The starting design was a 114-residue nanobody (VHH), modelled against a mostly loop-built surface of Protein kinase C-binding protein 1 from Testudinoidea. Every structure and outcome here reflects a prediction model's view of the interface, and none was measured in a lab.

The target sequence, possibly a single domain of the protein: MIGGLIVDIHGQMHPEQWVELGFTLSKASLNSGKFSASGSSICYLAIQVHSVSFETLLRGSRSLGKFIDEQDNNWYLCVPSPTNPKPKTGSYYNGGFIMKTFGSRYTGIVAAIHIELPQWVRDIKEYPKFCKALARAIINF

The starting nanobody: QVQLQESGGGLVQAGGSLRLSCAASGSISNADIVGWYRQAPGKQREFVAISQNGRTKYAGSVKGRFTISRDNAKNTVYLQMNSLEPEDTAVYYCNVTIDRRGYWGQGTQVTVSA

Here is the predicted structure of the unmutated complex.
């Protein structure tokens, strides 16, 4: 079985200057809590770790956002994450257009996550630190 | 809604100093992130400084010359700019994120002459 995780990293200029983790779930669905694993780009990961609820995997104690925030004493503010579970009125890219393209190319056995980085994380001295934090977070995810 | 108003910009000769202020219309004591960005004509807005969780971060081009600070009692964020260079010429924008919502100020022009 070929399993895996594709992470697609882009930059954003939103006023919130937070790290946005996109799973193809809309801002509205994150805000309302009305979503399902089958509607997300990490559906196949959720199937593999079925002892953990999708909510927990998405933005709870087993989420990528949790593990990123932990890498440097909550230095990065991720949405969704346990401390920041929904965008509310803030700006948020869910990765829908890009992740739909990747999904069709990989035929459903690969999880995919879209990441939008604020400007300060893309700084030449900060970006390598974020990349190391992300790599460590993915291992724990 | 929080409104942010920058002040303290102007024309200064290279090697000079300026202090920018960003007055917020509401409390910033619970702000998640406060920061300064700048935009030169024809360029993208770029990171200058942030403060989050008692820690500060500076762009490499300004490290050692610029200092971000804030005064929660006055709801004001500051940027002390020393040893200014012509390359620092830009509109400077204050940024604050409060209660999961981000705000930009209107900007203040800083012009550094040779």
């Amino acid at each position: 079985m070929i399993g895996g995780l594709i992470v697609d990293i882009h930059g954003q200029m939103h006023p919130e200057q937070w790290v946005e983790l996109g799973f193809t779930l809309s801002k509205a669905s994150l805000n309302s809590g009305k979503f399902s694993a089958s509607g997300s780009s990490i559906c196949y990961l959720a199937i593999q770790v079925h002892s953990v609820s999708f909510e927990t995997l998405l933005r709870g104690s087993r989420s990528l956002g949790k593990f990123i925030d932990e890498q440097d004493n909550n230095w990065y503010l991720c949405v969704p994450s346990p401390t920041n579970p929904k965008p509310k009125t803030g700006s948020y890219y869910n990765g829908g257009f890009i992740m739909k393209t990747f999904g069709s190319r990989y035929t459903g056995i690969v999880a995919a996550i879209h990441i939008e980085l604020p400007q300060w994380v893309r700084d030449i001295k900060e970006y390598p630190k974020f990349c190391k934090a992300l790599a460590r977070a993915i291992i724990n995810f | 809604q929080v409104q942010l108003q920058e002040s303290g910009g102007g024309l200064v000769q290279a090697g000079g100093s300026l202090r920018l202020s960003c007055a917020a219309s509401g409390s910033i004591s619970n702000a998640d992130i406060v920061g300064w960005y700048r935009q030169a004509p024809g360029k993208q807005r770029e990171f200058v400084a942030i403060s989050q969780n008692g820690r500060t971060k500076y762009a490499g081009s300004v490290k050692g010359r610029f200092t971000i600070s804030r005064d929660n009692a006055k709801n004001t964020v500051y940027l002390q700019m020393n040893s200014l260079e012509p390359e620092d010429t830009a509109v400077y924008y204050c940024n604050v994120t409060i209660d999961r919502r981000g705000y930009w100020g209107q900007g203040t022009q800083v012009t550094v002459s040779a």

Numbering runs sequentially along each chain and follows no antibody scheme. The binder's CDR2 gathered around target Trp75, while CDR3 lay along target Pro15, Glu16 and Trp18 and reached the loop carrying Asn84 and Lys88. The framework took part too, with binder Tyr37 on target Gln17, binder Phe47 on target Trp120 and its neighbors, and binder Trp104 on target Pro15. Each trial was made from the running best, initially this design.

Trial 1 combined p.Arg55Phe and p.Ala59Val in CDR2. Arg55 had rested on target Trp75 and held Asp72 through a salt bridge and a hydrogen bond to its backbone, while Ala59 grazed target Asp123. With these changes, predicted binding was greatly weakened. No reliable pose emerged, so there were no new contacts to interpret, and neither change could be singled out.

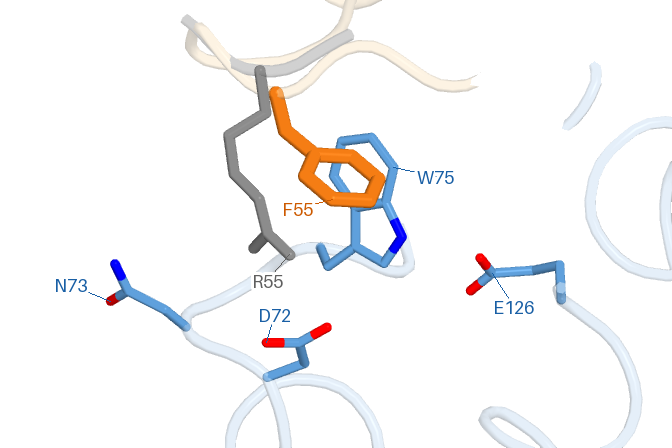
The p.Arg55Phe change overlaid on the earlier pose near target Asp72 and Trp75, with the old side chain gray, the new one orange and target residues blue. The close-ups each come from a single predicted structure, whose polar contacts are dashed; the discussion ignores those that don't recur across predictions.

Trial 2 made a single change in CDR3, p.Gly102Trp, where the glycine backbone had hydrogen-bonded to target Glu16. The outcome for predicted binding was a steep decline, and the binder could not be placed with confidence. Glycine fits tight spaces and allows unusual backbone angles, so an indole may have crowded the target or distorted the loop.

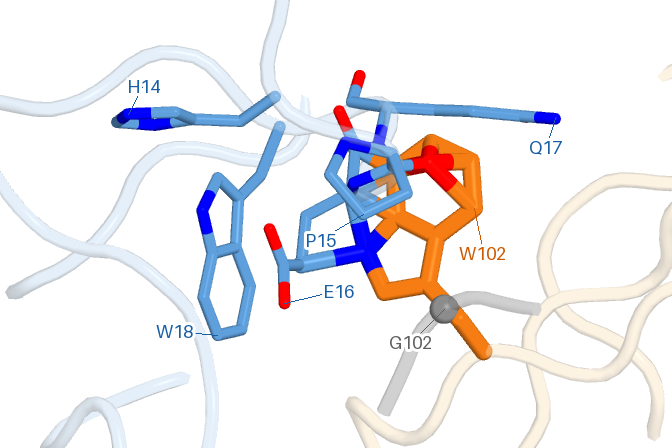
The p.Gly102Trp change beside target His14 through Trp18.

Trial 3 paired p.Ala59Tyr with p.Arg100Tyr. Ala59 had only brushed target Asp123, whereas Arg100 in CDR3 lay against target Trp18 and Asn84, hydrogen-bonding to Asn84 and the Thr83 backbone. When the pair entered the running best, modelled binding declined sharply, leaving no dependable pose. Either ring could have been hard to accommodate, but their effects were not separable.

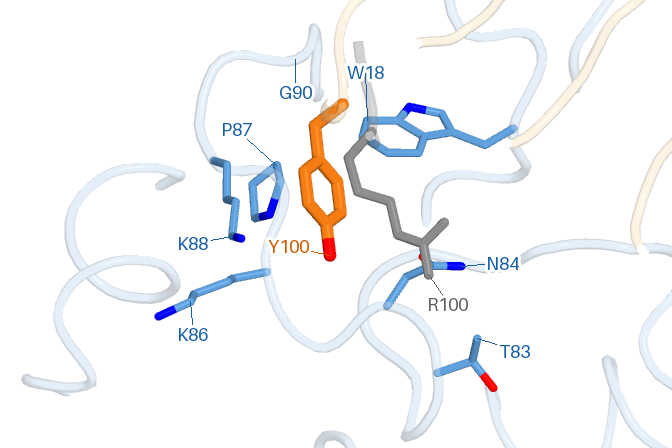
The p.Arg100Tyr change among target Trp18, Asn84 and Lys88.

Trial 4 brought p.Arg100Gly and p.Gly102Ala, removing the side chain that met target Trp18 and Asn84 and adding a methyl where the binder backbone met target Glu16. As far as predicted binding went, this was highly detrimental. The complex was too uncertain to read, though moving a glycine within CDR3 might have altered the loop's preferred shape.

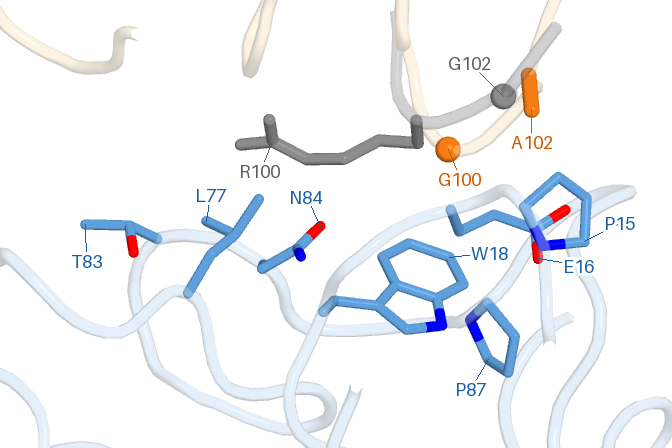
The p.Arg100Gly and p.Gly102Ala changes with target Glu16, Trp18 and Asn84.

Trial 5 tried p.Gly102Tyr alone, again replacing the glycine bonded to target Glu16. So here was the deal with this variant: it was predicted to bind far worse. As with tryptophan, no convincing pose was found, which suggested that this part of CDR3 had no room for an aromatic ring.

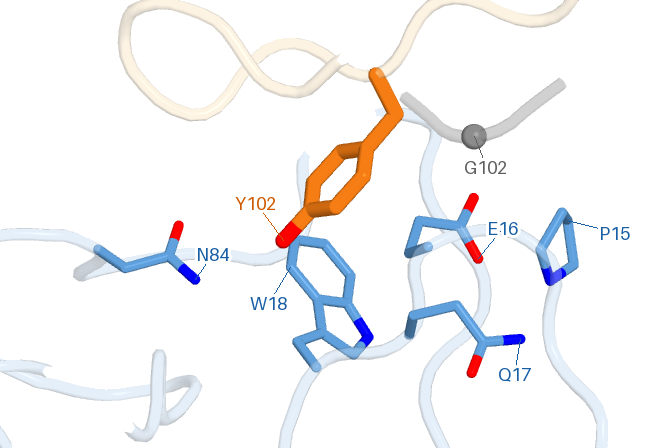
The p.Gly102Tyr change near target Pro15, Glu16 and Trp18.

Trial 6 joined p.Arg55Lys to p.Thr97Lys. Arg55 had engaged target Asp72 and Trp75, and Thr97 in CDR3 had sat against target Glu16, hydrogen-bonding to its backbone. With both lysines introduced, computed binding was severely weakened and the placement became unreliable. Lysine near a glutamate looks attractive, but a long side chain may be poorly suited to a close backbone contact. The pairing left that explanation untested.

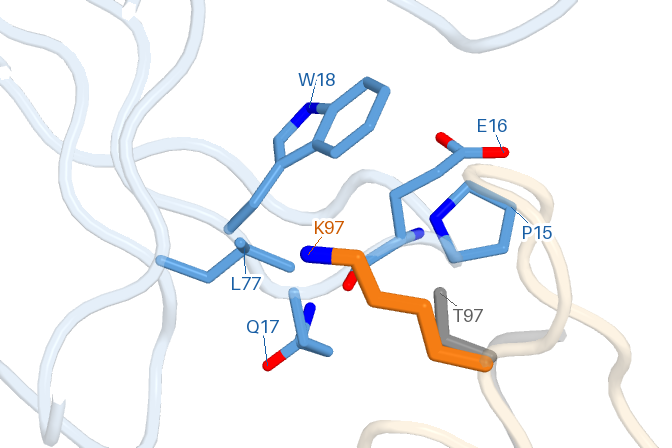
The p.Thr97Lys change overlaid on the earlier pose near target Glu16, Trp18 and Leu77.

Trial 7 made the changes p.Arg100Glu and p.Gly102Lys. The arginine had reached target Trp18, Thr83 and Asn84, and the glycine had bonded to target Glu16. The outcome was a large decline in predicted binding, without a trustworthy pose. The new charges nominally complemented target Lys88 and Glu16, but any attraction apparently failed to offset other costs.

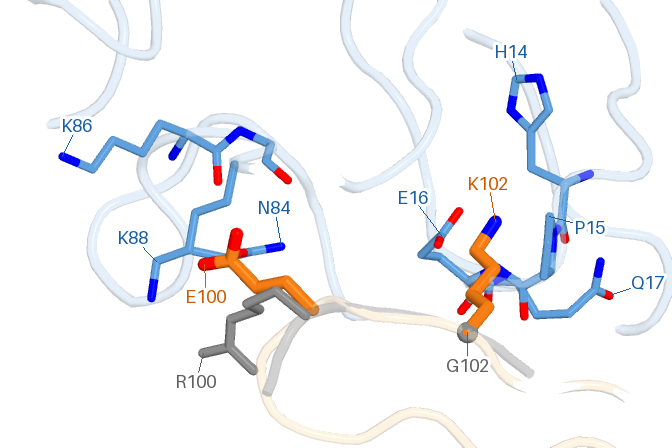
The p.Arg100Glu and p.Gly102Lys changes overlaid on the earlier pose near target Glu16, Asn84 and Lys88.

Trial 8 put p.Arg100Ile and p.Gly102Arg at the same sites, which had faced target Trp18 and Asn84, and target Glu16, respectively. Once they were introduced, modelled binding fell steeply. No credible arrangement emerged, although another long side chain at binder position 102 was a plausible cause.

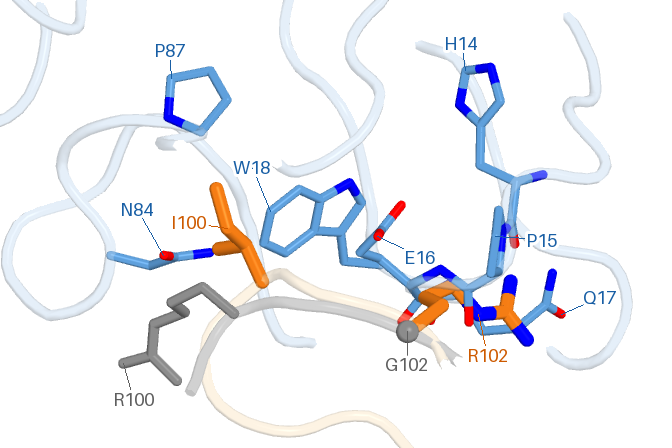
The p.Arg100Ile and p.Gly102Arg changes overlaid on the earlier pose near target Glu16, Trp18 and Asn84.

Trial 9 used p.Arg100Lys and p.Gly102Ser, keeping the positive charge that had lain by target Asn84 and adding only a small side chain by target Glu16. For predicted binding, the pair was strongly detrimental, and the pose was again unresolved. Even serine may have been too much at position 102, though the lysine could have contributed.

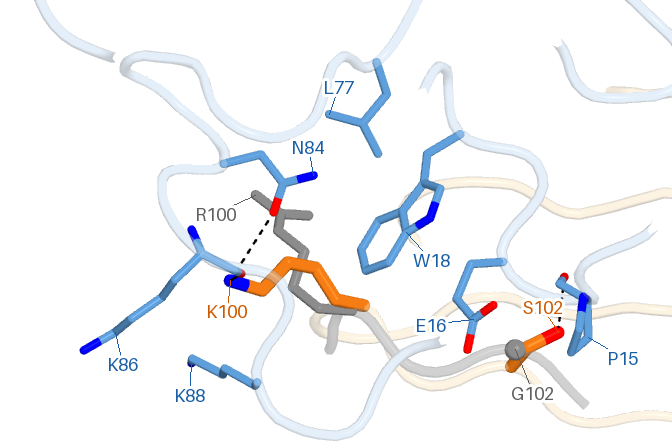
The p.Arg100Lys and p.Gly102Ser changes with target Glu16, Asn84 and Lys88.

Trial 10 combined p.Thr56Ser and p.Thr97Asn. Thr56 in CDR2 had made no consistent contact, while Thr97 had touched target Glu16 and hydrogen-bonded to its backbone. This variant was predicted to bind better, and it became the running best. Asn97 preserved the threonine's interactions, Ser56 skimmed target Trp75, and binder Lys57 gained a salt bridge to target Asp123. A subtle repositioning may have helped, but the contacts did not reveal which change was responsible.

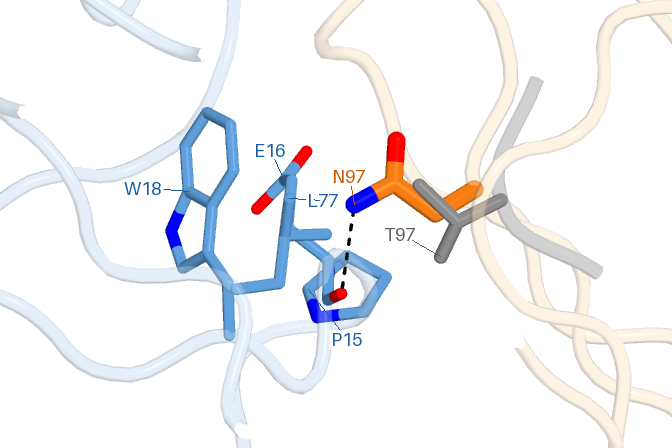
The p.Thr97Asn change beside target Glu16, Trp18 and Leu77.

Trial 11 introduced p.Gln52Arg and p.Arg55Lys in CDR2. Both old residues had leaned on target Trp75, with Gln52 bonding to its backbone and Arg55 also holding target Asp72. With this pair in the running best, predicted binding was improved, and both were carried forward. Arg52 hydrogen-bonded to the backbones of target Asn74 and Trp75 and lay against Trp75 and Leu77. Lys55 kept only the Trp75 contact, and binder Arg100 lost some contact with target Thr83 and Asn84. Arginine's reach and hydrogen-bond donors plausibly suited the exposed target backbone, and the salt bridge from position 55 appeared dispensable here.

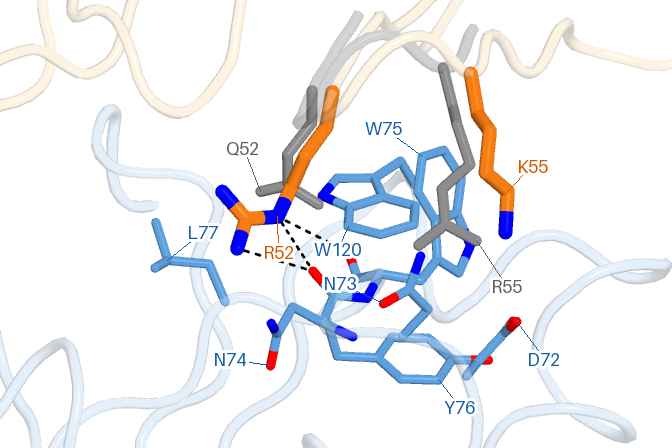
The p.Gln52Arg and p.Arg55Lys changes along target Asp72 through Leu77.

Trial 12 made the CDR3 changes p.Asn95Ser and p.Val96Leu. Asn95 had hydrogen-bonded to the backbone of target Pro15, which Val96 scarcely reached. The outcome for predicted binding was essentially no change, so the running best stayed. Ser95 kept that bond and added hydrogen bonding to target Gln17, while Leu96 remained peripheral. Gains and losses elsewhere, including a lost backbone bond between binder Arg100 and target Gly90, may have evened things out.

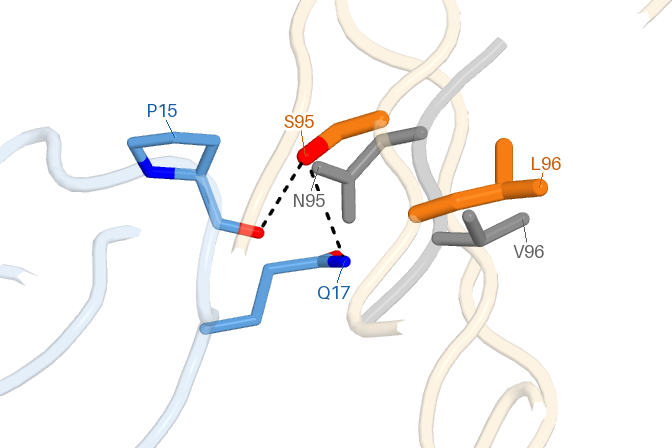
The p.Asn95Ser and p.Val96Leu changes near target Pro15 and Gln17.

Trial 13 paired p.Arg100Val with p.Gly102Ala. By then Arg100 lay against target Trp18 and the like-charged Lys88, hydrogen-bonding to Asn84 and the backbones of Lys86 and Gly90. Binder Gly102 still bonded to target Glu16. When the pair was introduced, computed binding declined heavily. Val100 touched target Trp18 and Asn84 without those hydrogen bonds, and Ala102 pressed on target Pro15 and Glu16 but lost its backbone bond. CDR2 also lost hydrogen bonds, suggesting that the disturbance spread across the interface.

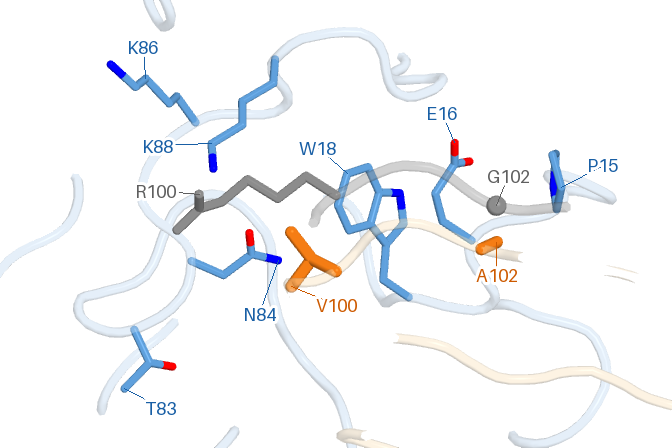
The p.Arg100Val and p.Gly102Ala changes with target Pro15, Glu16, Trp18 and Asn84.

Trial 14 brought p.Lys57Phe and p.Asn97Trp. Lys57 in CDR2 had contacted target Trp75 and Glu126 and formed a salt bridge with Asp123, while Asn97 held the target Glu16 backbone. As far as modelled binding went, the combination was very detrimental, with no reliable pose. Losing a positive charge beside acidic residues and putting bulk at a short polar contact were both reasonable suspects.

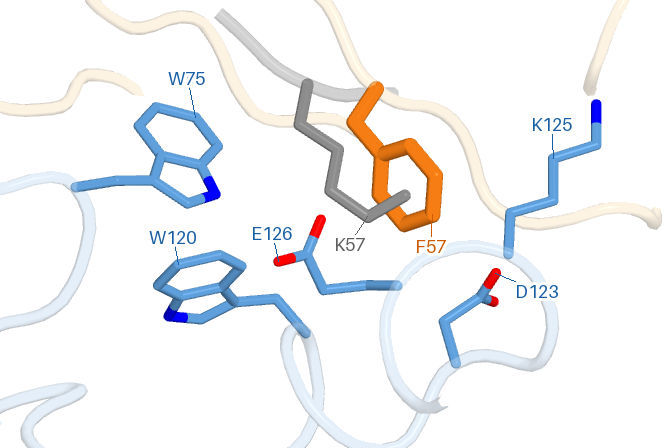
The p.Lys57Phe change among target Trp75, Trp120, Asp123 and Glu126.

Trial 15 tested p.Arg100Asn alone, replacing the arginine that touched target Trp18, bonded into the Asn84 loop and sat close to Lys88. Here was the deal with this one: it was expected to bind better, and it became the running best. Asn100 retained the packing and the hydrogen bonds to target Asn84, Lys86 and Gly90, and binder Lys55 gained a bond to the target Asn73 backbone. The neutral amide probably relieved repulsion from target Lys88 while still satisfying the loop's polar groups.

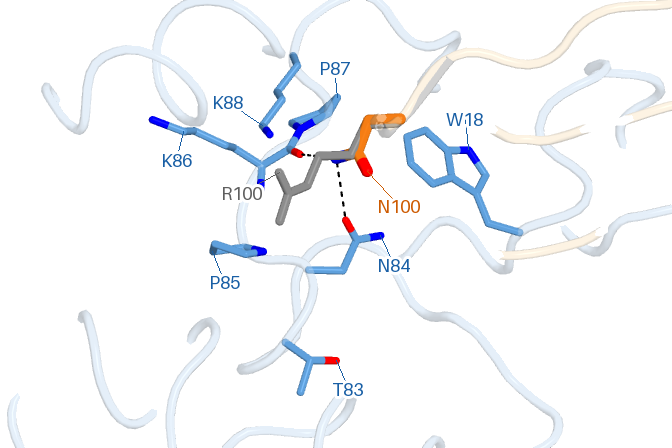
The p.Arg100Asn change with target Trp18, Asn84, Lys86 and Lys88.

Trial 16 tried p.Arg52Ile, where the arginine had bonded to the target Asn74 and Trp75 backbones and rested on Trp75 and Leu77. With isoleucine introduced, predicted binding was weakened. Ile52 contacted target Trp75 and Trp120, but its side chain could donate no hydrogen bonds. Binder Ile50 also lost target Trp75, and binder Lys57 lost a salt bridge to target Asp72. Hydrophobic contact alone seemed a poor substitute at this position.

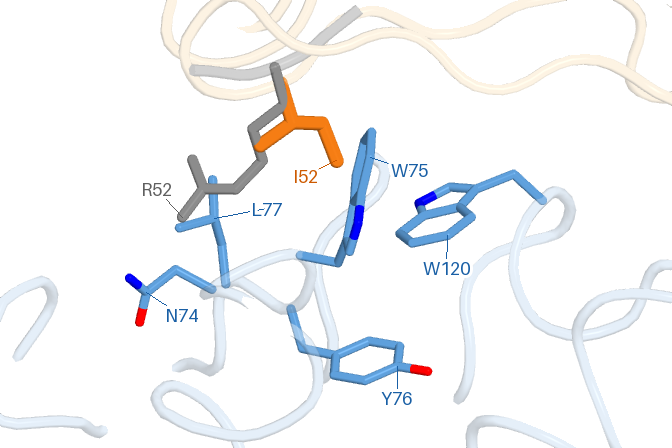
The p.Arg52Ile change near target Asn74, Trp75, Leu77 and Trp120.

Trial 17 made the change p.Lys55Leu, replacing a lysine that lay on target Trp75 and bonded to the Asn73 backbone. The outcome for computed binding was no real change, and the lysine stayed. Leu55 nestled against both target residues without the hydrogen bond, suggesting that covering Trp75 mattered more here than charge.

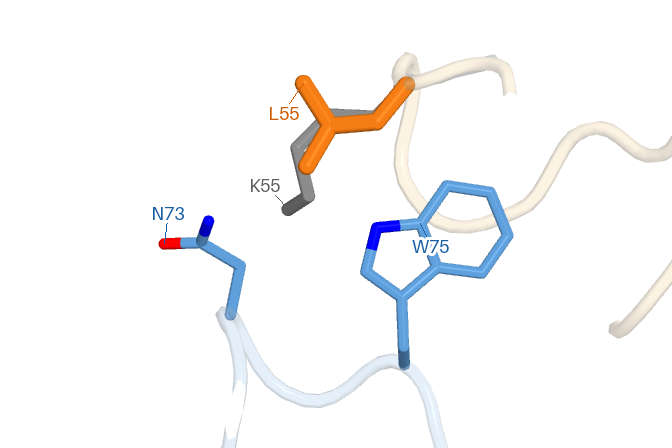
The p.Lys55Leu change beside target Asn73 and Trp75.

Trial 18 combined p.Asn53Lys and p.Gly102Ala. Asn53 in CDR2 had hydrogen-bonded to the target Asn74 backbone, and Gly102 to target Glu16. When both entered the running best, predicted binding declined sharply. Lys53 merely grazed target Asn73 and Asn74, and Ala102 again traded its backbone bond for contact with target Pro15 and Glu16. The repeat suggested that even a methyl displaced the loop, although alanine was never tested alone.

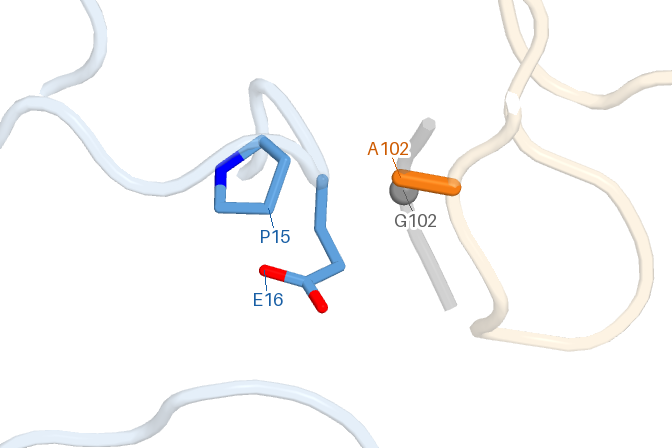
The p.Gly102Ala change against target Pro15 and Glu16.

The best design overall came from trial 15 and carried p.Gln52Arg, p.Arg55Lys, p.Thr56Ser, p.Thr97Asn and p.Arg100Asn. It was predicted to bind far better than the start, with a confidently modelled interface.

Its sequence: QVQLQESGGGLVQAGGSLRLSCAASGSISNADIVGWYRQAPGKQREFVAISRNGKSKYAGSVKGRFTISRDNAKNTVYLQMNSLEPEDTAVYYCNVNIDNRGYWGQGTQVTVSA

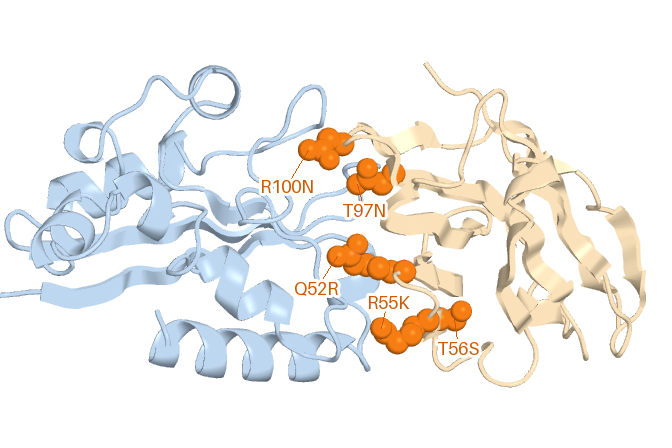
The whole final complex, with the target pale blue, the binder pale orange and the side chains that differ from the start as orange spheres.

Taken together, the predictions favored a binder that hydrogen-bonded to the target's exposed loop backbones while covering its tryptophans. In CDR2, that meant a long donor such as Arg52 at target Asn74 and Trp75, with Asn53 alongside, and either lysine or leucine at binder position 55. Binder Lys57 ended up between target Asp72 and Glu126, where a positive charge looked suitable, though it was never changed alone. In CDR3, they favored compact polar residues: asparagine or serine at 95 by target Pro15, Asn97 by target Glu16, and neutral Asn100 by target Lys88, which already had a partner in binder Asp99. Binder Tyr37, Phe47, Ile50 and Trp104 supplied packing but were never varied.

The clearest thing to avoid was replacing binder Gly102, since every variant that did so was predicted to bind far worse. The predictions also disfavored trading the hydrogen bonds of binder Arg52 for hydrophobic contact and, on the weaker evidence of paired changes, placing long or bulky side chains at binder position 97.